A minibinder against 16S rRNA (guanine966-N2)-methyltransferase

The target was the 16S rRNA (guanine966-N2)-methyltransferase from Actinomycetes, an enzyme that methylates a guanine in the RNA of the small ribosomal subunit. The site consisted mostly of loops rich in acidic residues and glycine, together with the end of a helix and short pieces of strand.

The target sequence, which may represent a single domain, was: MTRIISGEAGGRRLRTPDGDGTRPTSDRVREALFSSLEARGMVEGAHVMDLYAGSGALGLEAASRGAASVLLVESDKGACGVIRANISDLGAAGARLQGGTVESALDRPASLRYDLVLADPPYEVDEDTLSRVLELLLARDWLAEEALVVLERSTRSPEPTWPAGLVSIGSRTYGETVLWSAERIGIEYHI

The 64-residue helical minibinder started as: QLTIAELLRLIGEEDTPEEWRAFLLFQKRRLERHKADGTLAKFPNLRAYYEAFQEVFAEWEAAQ

All the structures and changes in binding described here were computed, and it would take experiments to confirm them.

In the starting model, the binder's second helix supplied much of the interface. Its Phe23 and Gln27 met target Arg40, its Phe26 lay against target Met42, Glu146, Ala147 and Glu183, and its Arg29, Arg30 and Arg33 gathered around target Glu146. Binder Phe43, Asn45, Leu46 and Tyr49, from the following loop and third helix, lined the target stretch from Arg40 to Gly45. Each step was made on, and compared with, the best design up to that point, called the parent sequence.

The first step put phenylalanine in place of Tyr49 in the binder's third helix, and predicted affinity rose. The tyrosine had rested on target Arg40 and Gly41 and formed a hydrogen bond to the Arg40 backbone. Phenylalanine kept the packing without the bond, so the hydroxyl may not have repaid the cost of taking it out of water. Phe49 was carried forward.

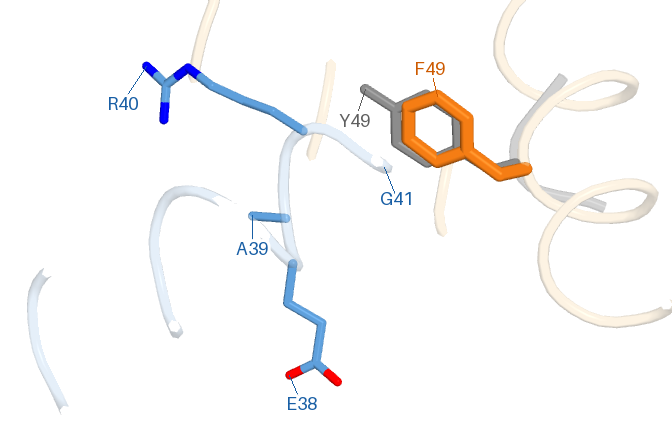
Phenylalanine (orange, new) in place of binder Tyr49 (gray, old), with target Glu38 through Gly41 in blue. Here and below, any dashes link polar atoms that lie close in one sampled model; the text counts only contacts that most of the models share.

Phenylalanine in place of Leu25, in the second helix, gave a far poorer predicted binder. Leucine had lain against target Tyr189, whereas the ring found no lasting partner. Elsewhere, binder Leu7 lost target Ala39, binder Phe26 lost target Ala147, and binder Arg33 moved its hydrogen bond from the backbone of target Glu146 to that of Glu145. The bulkier residue may have shifted how the binder sat, and Leu25 was kept.

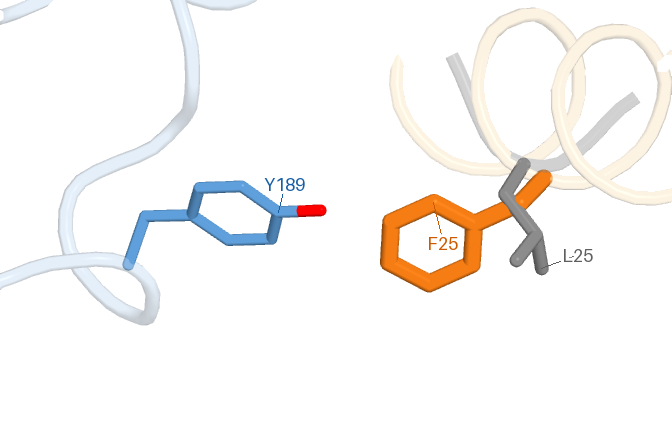
Phenylalanine in place of binder Leu25, with target Tyr189.

The next step combined glutamate in place of Arg21, in the second helix, with glutamine in place of Glu61, in the third. Predicted affinity fell sharply, and the binder could no longer be placed reliably. Arg21 had only grazed target His190 and Glu61 had no regular contact with the target, so the contacts explained little. Reversing a positive charge near an acidic surface was a plausible cause, but the two replacements were not separated. Both were dropped.

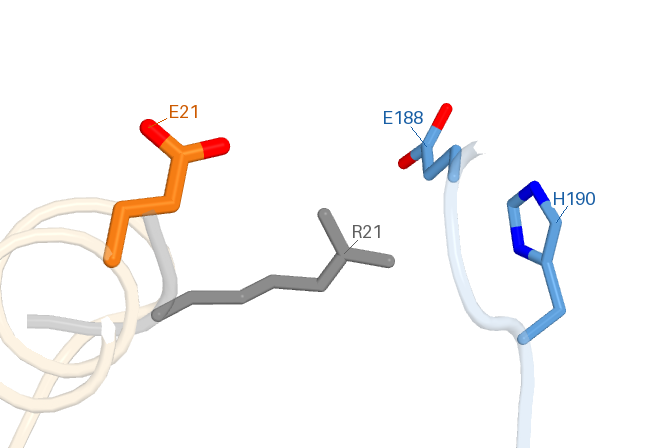
Glutamate in place of binder Arg21, superimposed on the parent's pose, with target Glu188 and His190.

With asparagine in place of Phe49, the design was a much poorer predicted binder. The ring had covered target Arg40 and Gly41, and without it no trustworthy bound arrangement emerged. Glycine leaves the backbone exposed to a broad side chain, and a short, polar amide probably could not cover that surface. Phe49 stayed.

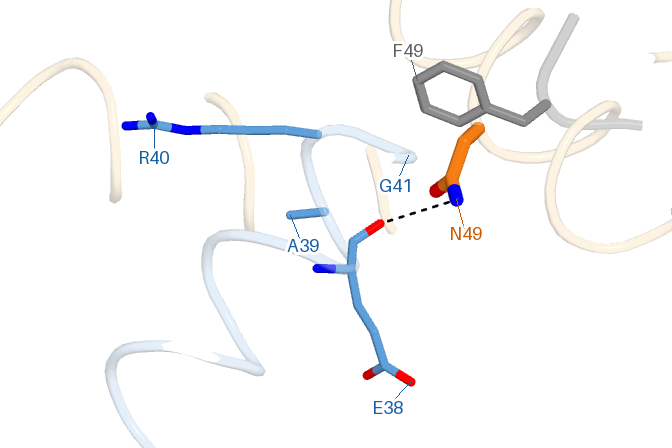
Asparagine in place of binder Phe49, beside target Glu38 through Gly41.

Phenylalanine in place of His34, late in the second helix, made a better predicted binder. Histidine had scarcely reached target Asp115, while phenylalanine settled against it. Since a phenyl ring offers an aspartate no complementary charge, the gain more likely came from a closer fit of shapes. Phe34 joined Phe49 in the parent sequence.

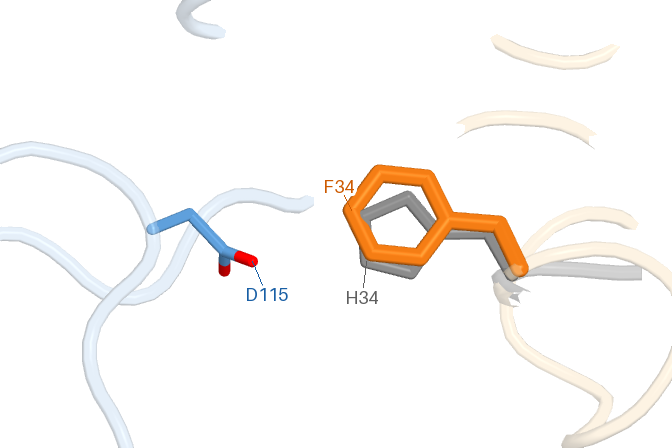
Phenylalanine in place of binder His34, next to target Asp115.

Threonine in place of Leu7, in the first helix, came together with glutamate in place of Asp15, in the loop after it, and predicted affinity rose. Leucine had pressed on target Ala39, which threonine only brushed. Both acids at position 15 formed a salt bridge with target Arg40, though the longer glutamate may have reached it more comfortably. Neither replacement could be credited alone, and both entered the parent sequence.

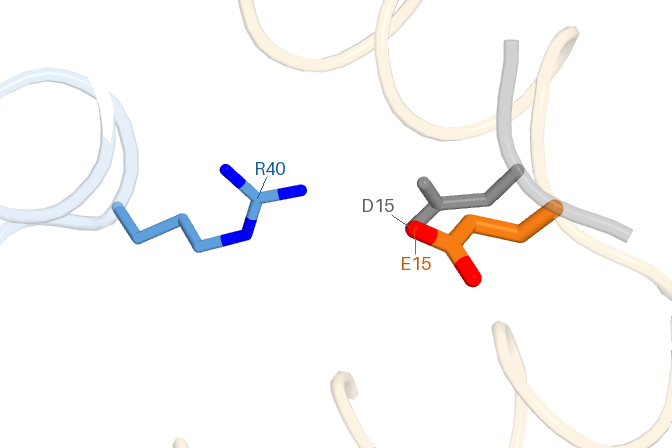
Glutamate in place of binder Asp15, with target Arg40.

Isoleucine in place of both Phe23 and Arg29 sent predicted affinity down steeply and left the binder's position uncertain. Phe23 had leaned on target Arg40, and Arg29 had lain along target Glu146 and formed a salt bridge with it. The step removed an aromatic face and a positive charge while putting two beta-branched residues into the second helix. Any of these might have mattered, and the parent sequence was retained.

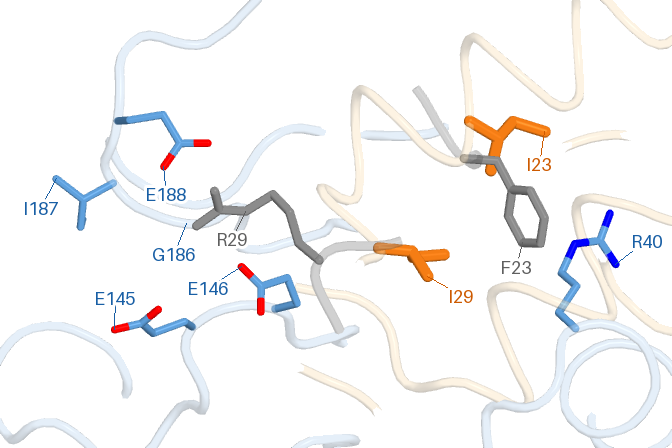
Isoleucines in place of binder Phe23 and Arg29, superimposed on the parent's pose, with target residues including Arg40, Glu145 and Glu146.

Tyrosine in place of Phe49, a return to the starting residue, left predicted affinity about level. The hydrogen bond to the target Arg40 backbone reappeared alongside the same packing. Binder Thr7 also closed on target Ala39, and binder Arg30 bonded to the backbone of target Met42. Phenylalanine's earlier advantage thus seemed to depend on the surrounding sequence, although the hydroxyl brought no net benefit in either comparison. Phe49 remained.

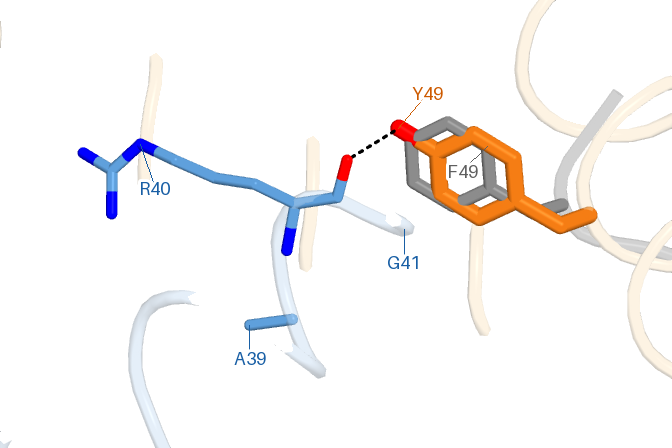
Tyrosine in place of binder Phe49, beside target Ala39, Arg40 and Gly41.

Lysine in place of Arg21 produced an equally good predicted binder. In this parent sequence the arginine just skimmed target Ile191, and lysine made no persistent contact, so that touch appeared dispensable. The result was compatible with a preference for positive charge here but did not establish one. Arg21 was kept.

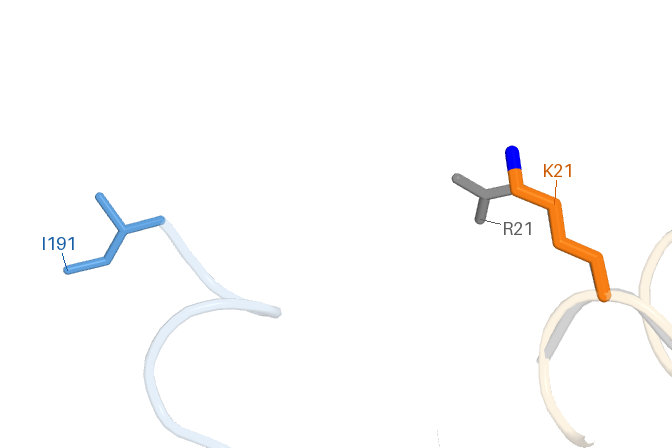
Lysine in place of binder Arg21, with target Ile191.

With arginine in place of Phe26, in the middle of the second helix, predicted affinity hardly moved. Arginine still lay against target Glu146 and Glu183 but gave up the ring's packing with Met42 and Ala147. It added a salt bridge to Glu183 and hydrogen bonds to the backbones of target Ala147 and Arg184, while binder Arg33 lost its bond to the Glu146 backbone. The polar gains apparently balanced the losses, and the replacement was not adopted.

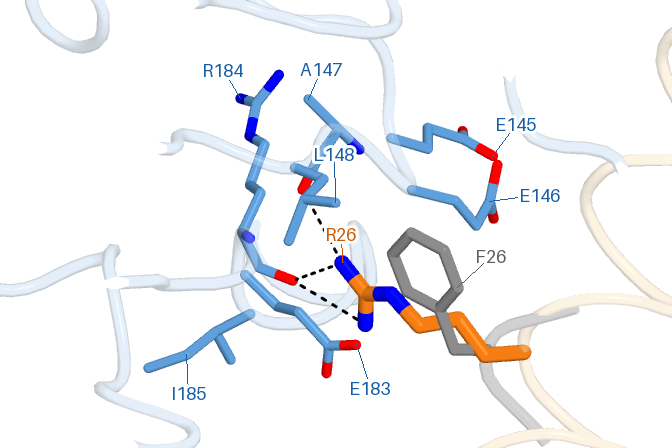
Arginine in place of binder Phe26, among target residues including Glu146, Ala147, Glu183 and Arg184.

Phenylalanine in place of Leu46, early in the third helix, caused a large fall in predicted affinity. Leucine had sat against target Glu44, and the variant gave no dependable model of the complex. Both residues are hydrophobic, so the likelier difficulty was fitting a wide, rigid ring into the leucine's space. Leu46 stayed.

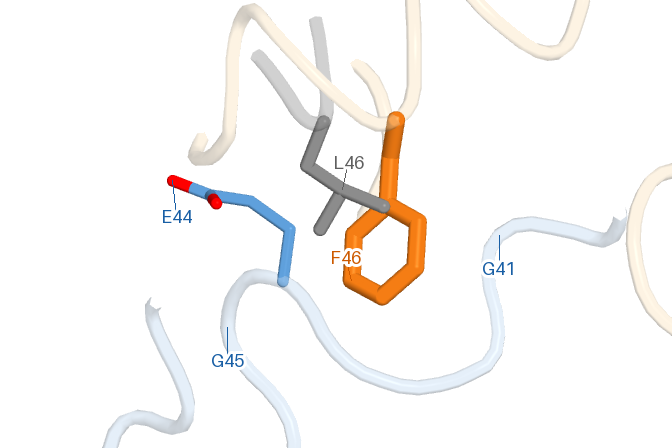
Phenylalanine in place of binder Leu46, near target Gly41, Glu44 and Gly45.

Serine in place of Thr16 made no appreciable difference to predicted affinity. Neither residue engaged the target consistently from this position in the binder's first loop, so the missing methyl group probably had little to contribute. Binder Arg30 picked up the hydrogen bond to the target Met42 backbone without evident benefit, and the parent sequence stood.

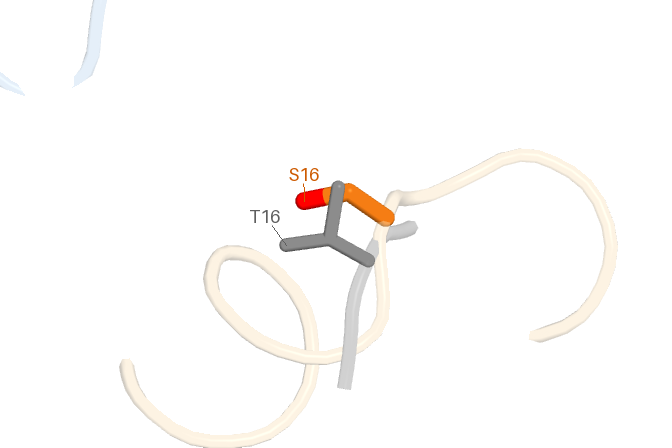
Serine in place of binder Thr16, with no target residue near enough to show.

Asparagine in place of Arg29 yielded a comparable predicted binder. It stayed in contact with target Glu146 but lost the salt bridge, which may have been redundant given that binder Arg33 paired with the same glutamate. This cast suspicion on the loss of Phe23 in the double isoleucine step, although isoleucine at position 29 could have done harm of its own. Arg29 was retained.

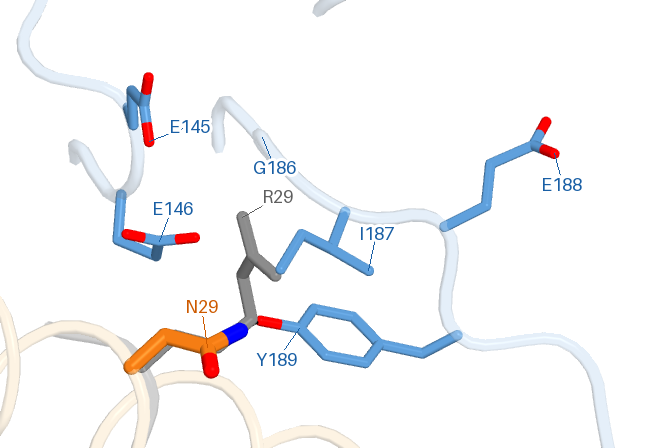
Asparagine in place of binder Arg29, with target Glu145, Glu146 and Gly186 through Tyr189.

When lysine was put in place of Leu46, predicted affinity fell a long way. The leucine's neighbour, target Glu44, might have offered lysine a salt bridge, yet the binder took up no convincing position. Together with the phenylalanine result, this suggested a need for both leucine's shape and its nonpolar character, perhaps partly to support the binder's own fold. Leu46 was again kept.

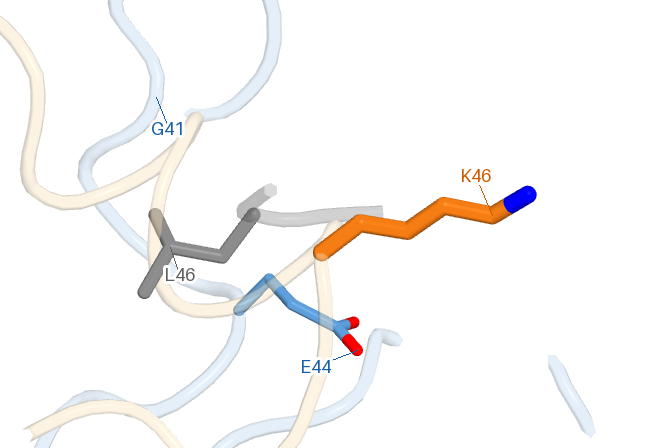
Lysine in place of binder Leu46, superimposed on the parent's pose, with target Gly41 and Glu44.

Methionine in place of Phe49 was neither a better nor a poorer choice for predicted affinity. It covered target Arg40 and Gly41 as the ring had, and binder Arg30 gained its bond to the target Met42 backbone. Position 49 therefore seemed to need a sizeable, largely nonpolar side chain, aromatic or otherwise, which asparagine had not supplied. The parent sequence kept Phe49.

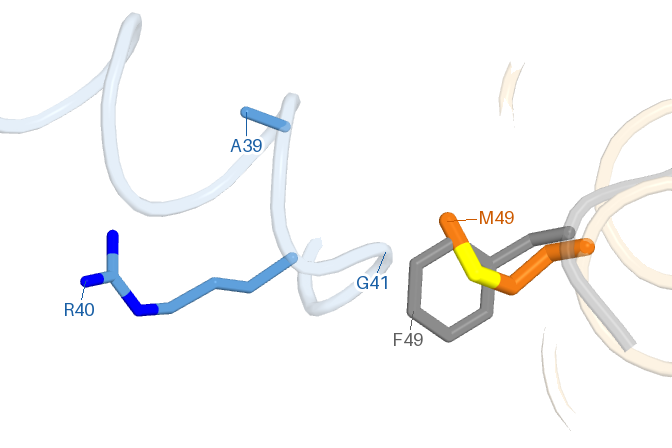
Methionine in place of binder Phe49, beside target Ala39, Arg40 and Gly41.

With serine in place of Phe43, in the loop before the third helix, predicted affinity held roughly steady. The ring had spread over target Glu44, Gly45 and Ala68. Serine instead formed a hydrogen bond to Glu44, and binder Arg30 again reached the target Met42 backbone. Either these bonds compensated or the ring had contributed less than its footprint suggested. Phe43 remained.

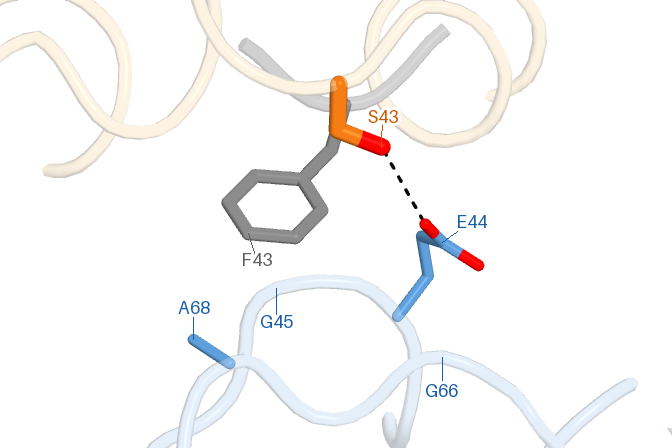
Serine in place of binder Phe43, with target Glu44, Gly45, Gly66 and Ala68.

Tyrosine in place of both Phe26 and Pro44 resulted in a poorer predicted binder. Tyr26 kept the packing with target Met42, Glu146 and Glu183, lost Ala147, and bonded to the Glu146 backbone, while binder Arg33 lost its own bond there. That bond had also disappeared with Arg26 at no net cost, so it was unlikely to be the whole explanation. At the start of the third helix, binder Tyr44 lightly touched target Glu44, where proline had made no lasting contact. The added hydroxyl or the loss of proline's rigidity could have been responsible, and neither replacement was kept.

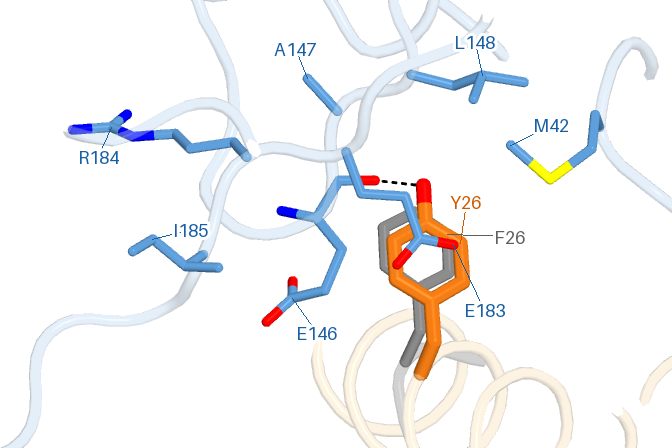
Tyrosine in place of binder Phe26, among target residues including Met42, Glu146, Ala147 and Glu183.

The best design overall carried threonine in place of Leu7, glutamate in place of Asp15, and phenylalanine in place of both His34 and Tyr49. It was a far better predicted binder than the start, and its interface was modelled with confidence.

Its sequence was: QLTIAETLRLIGEEETPEEWRAFLLFQKRRLERFKADGTLAKFPNLRAFYEAFQEVFAEWEAAQ

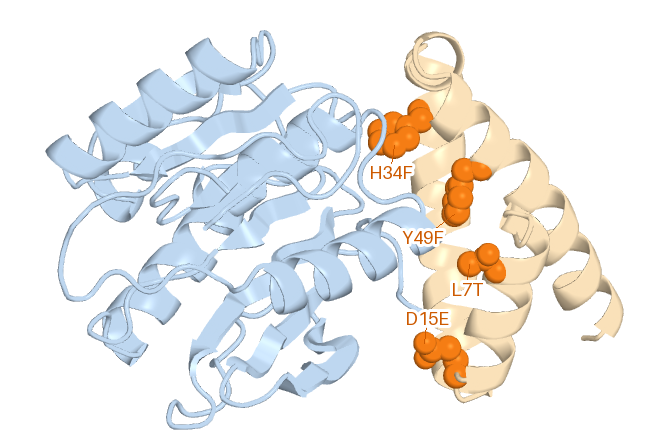
The whole final complex, with the target in pale blue, the binder in pale orange and the side chains that differ from the start as orange spheres.

Taken together, the predictions favored a binder that surrounded target Arg40 and covered the loop after it. That meant a large, mostly nonpolar residue at binder position 49 and leucine at 46, with Ile11, Phe23, Gln27 and an acid at 15 also meeting Arg40. Facing target Asp115 and Glu146, the best model used binder Arg30 and Arg33, neither of which was varied, and benefited from phenylalanine at 34. Position 26 accepted either phenylalanine's packing or arginine's polar bonds, while 29 tolerated asparagine and 43 serine.

The predictions disfavored a small polar residue at binder position 49, phenylalanine or lysine at 46, and phenylalanine at 25. Glutamate at 21, isoleucine at 23 and tyrosine at 26 or 44 were suspect, though each was seen only in a paired replacement. Despite the site's many charges, extra hydrogen bonds did not reliably raise predicted affinity, and well-fitted nonpolar side chains were the better-supported choice.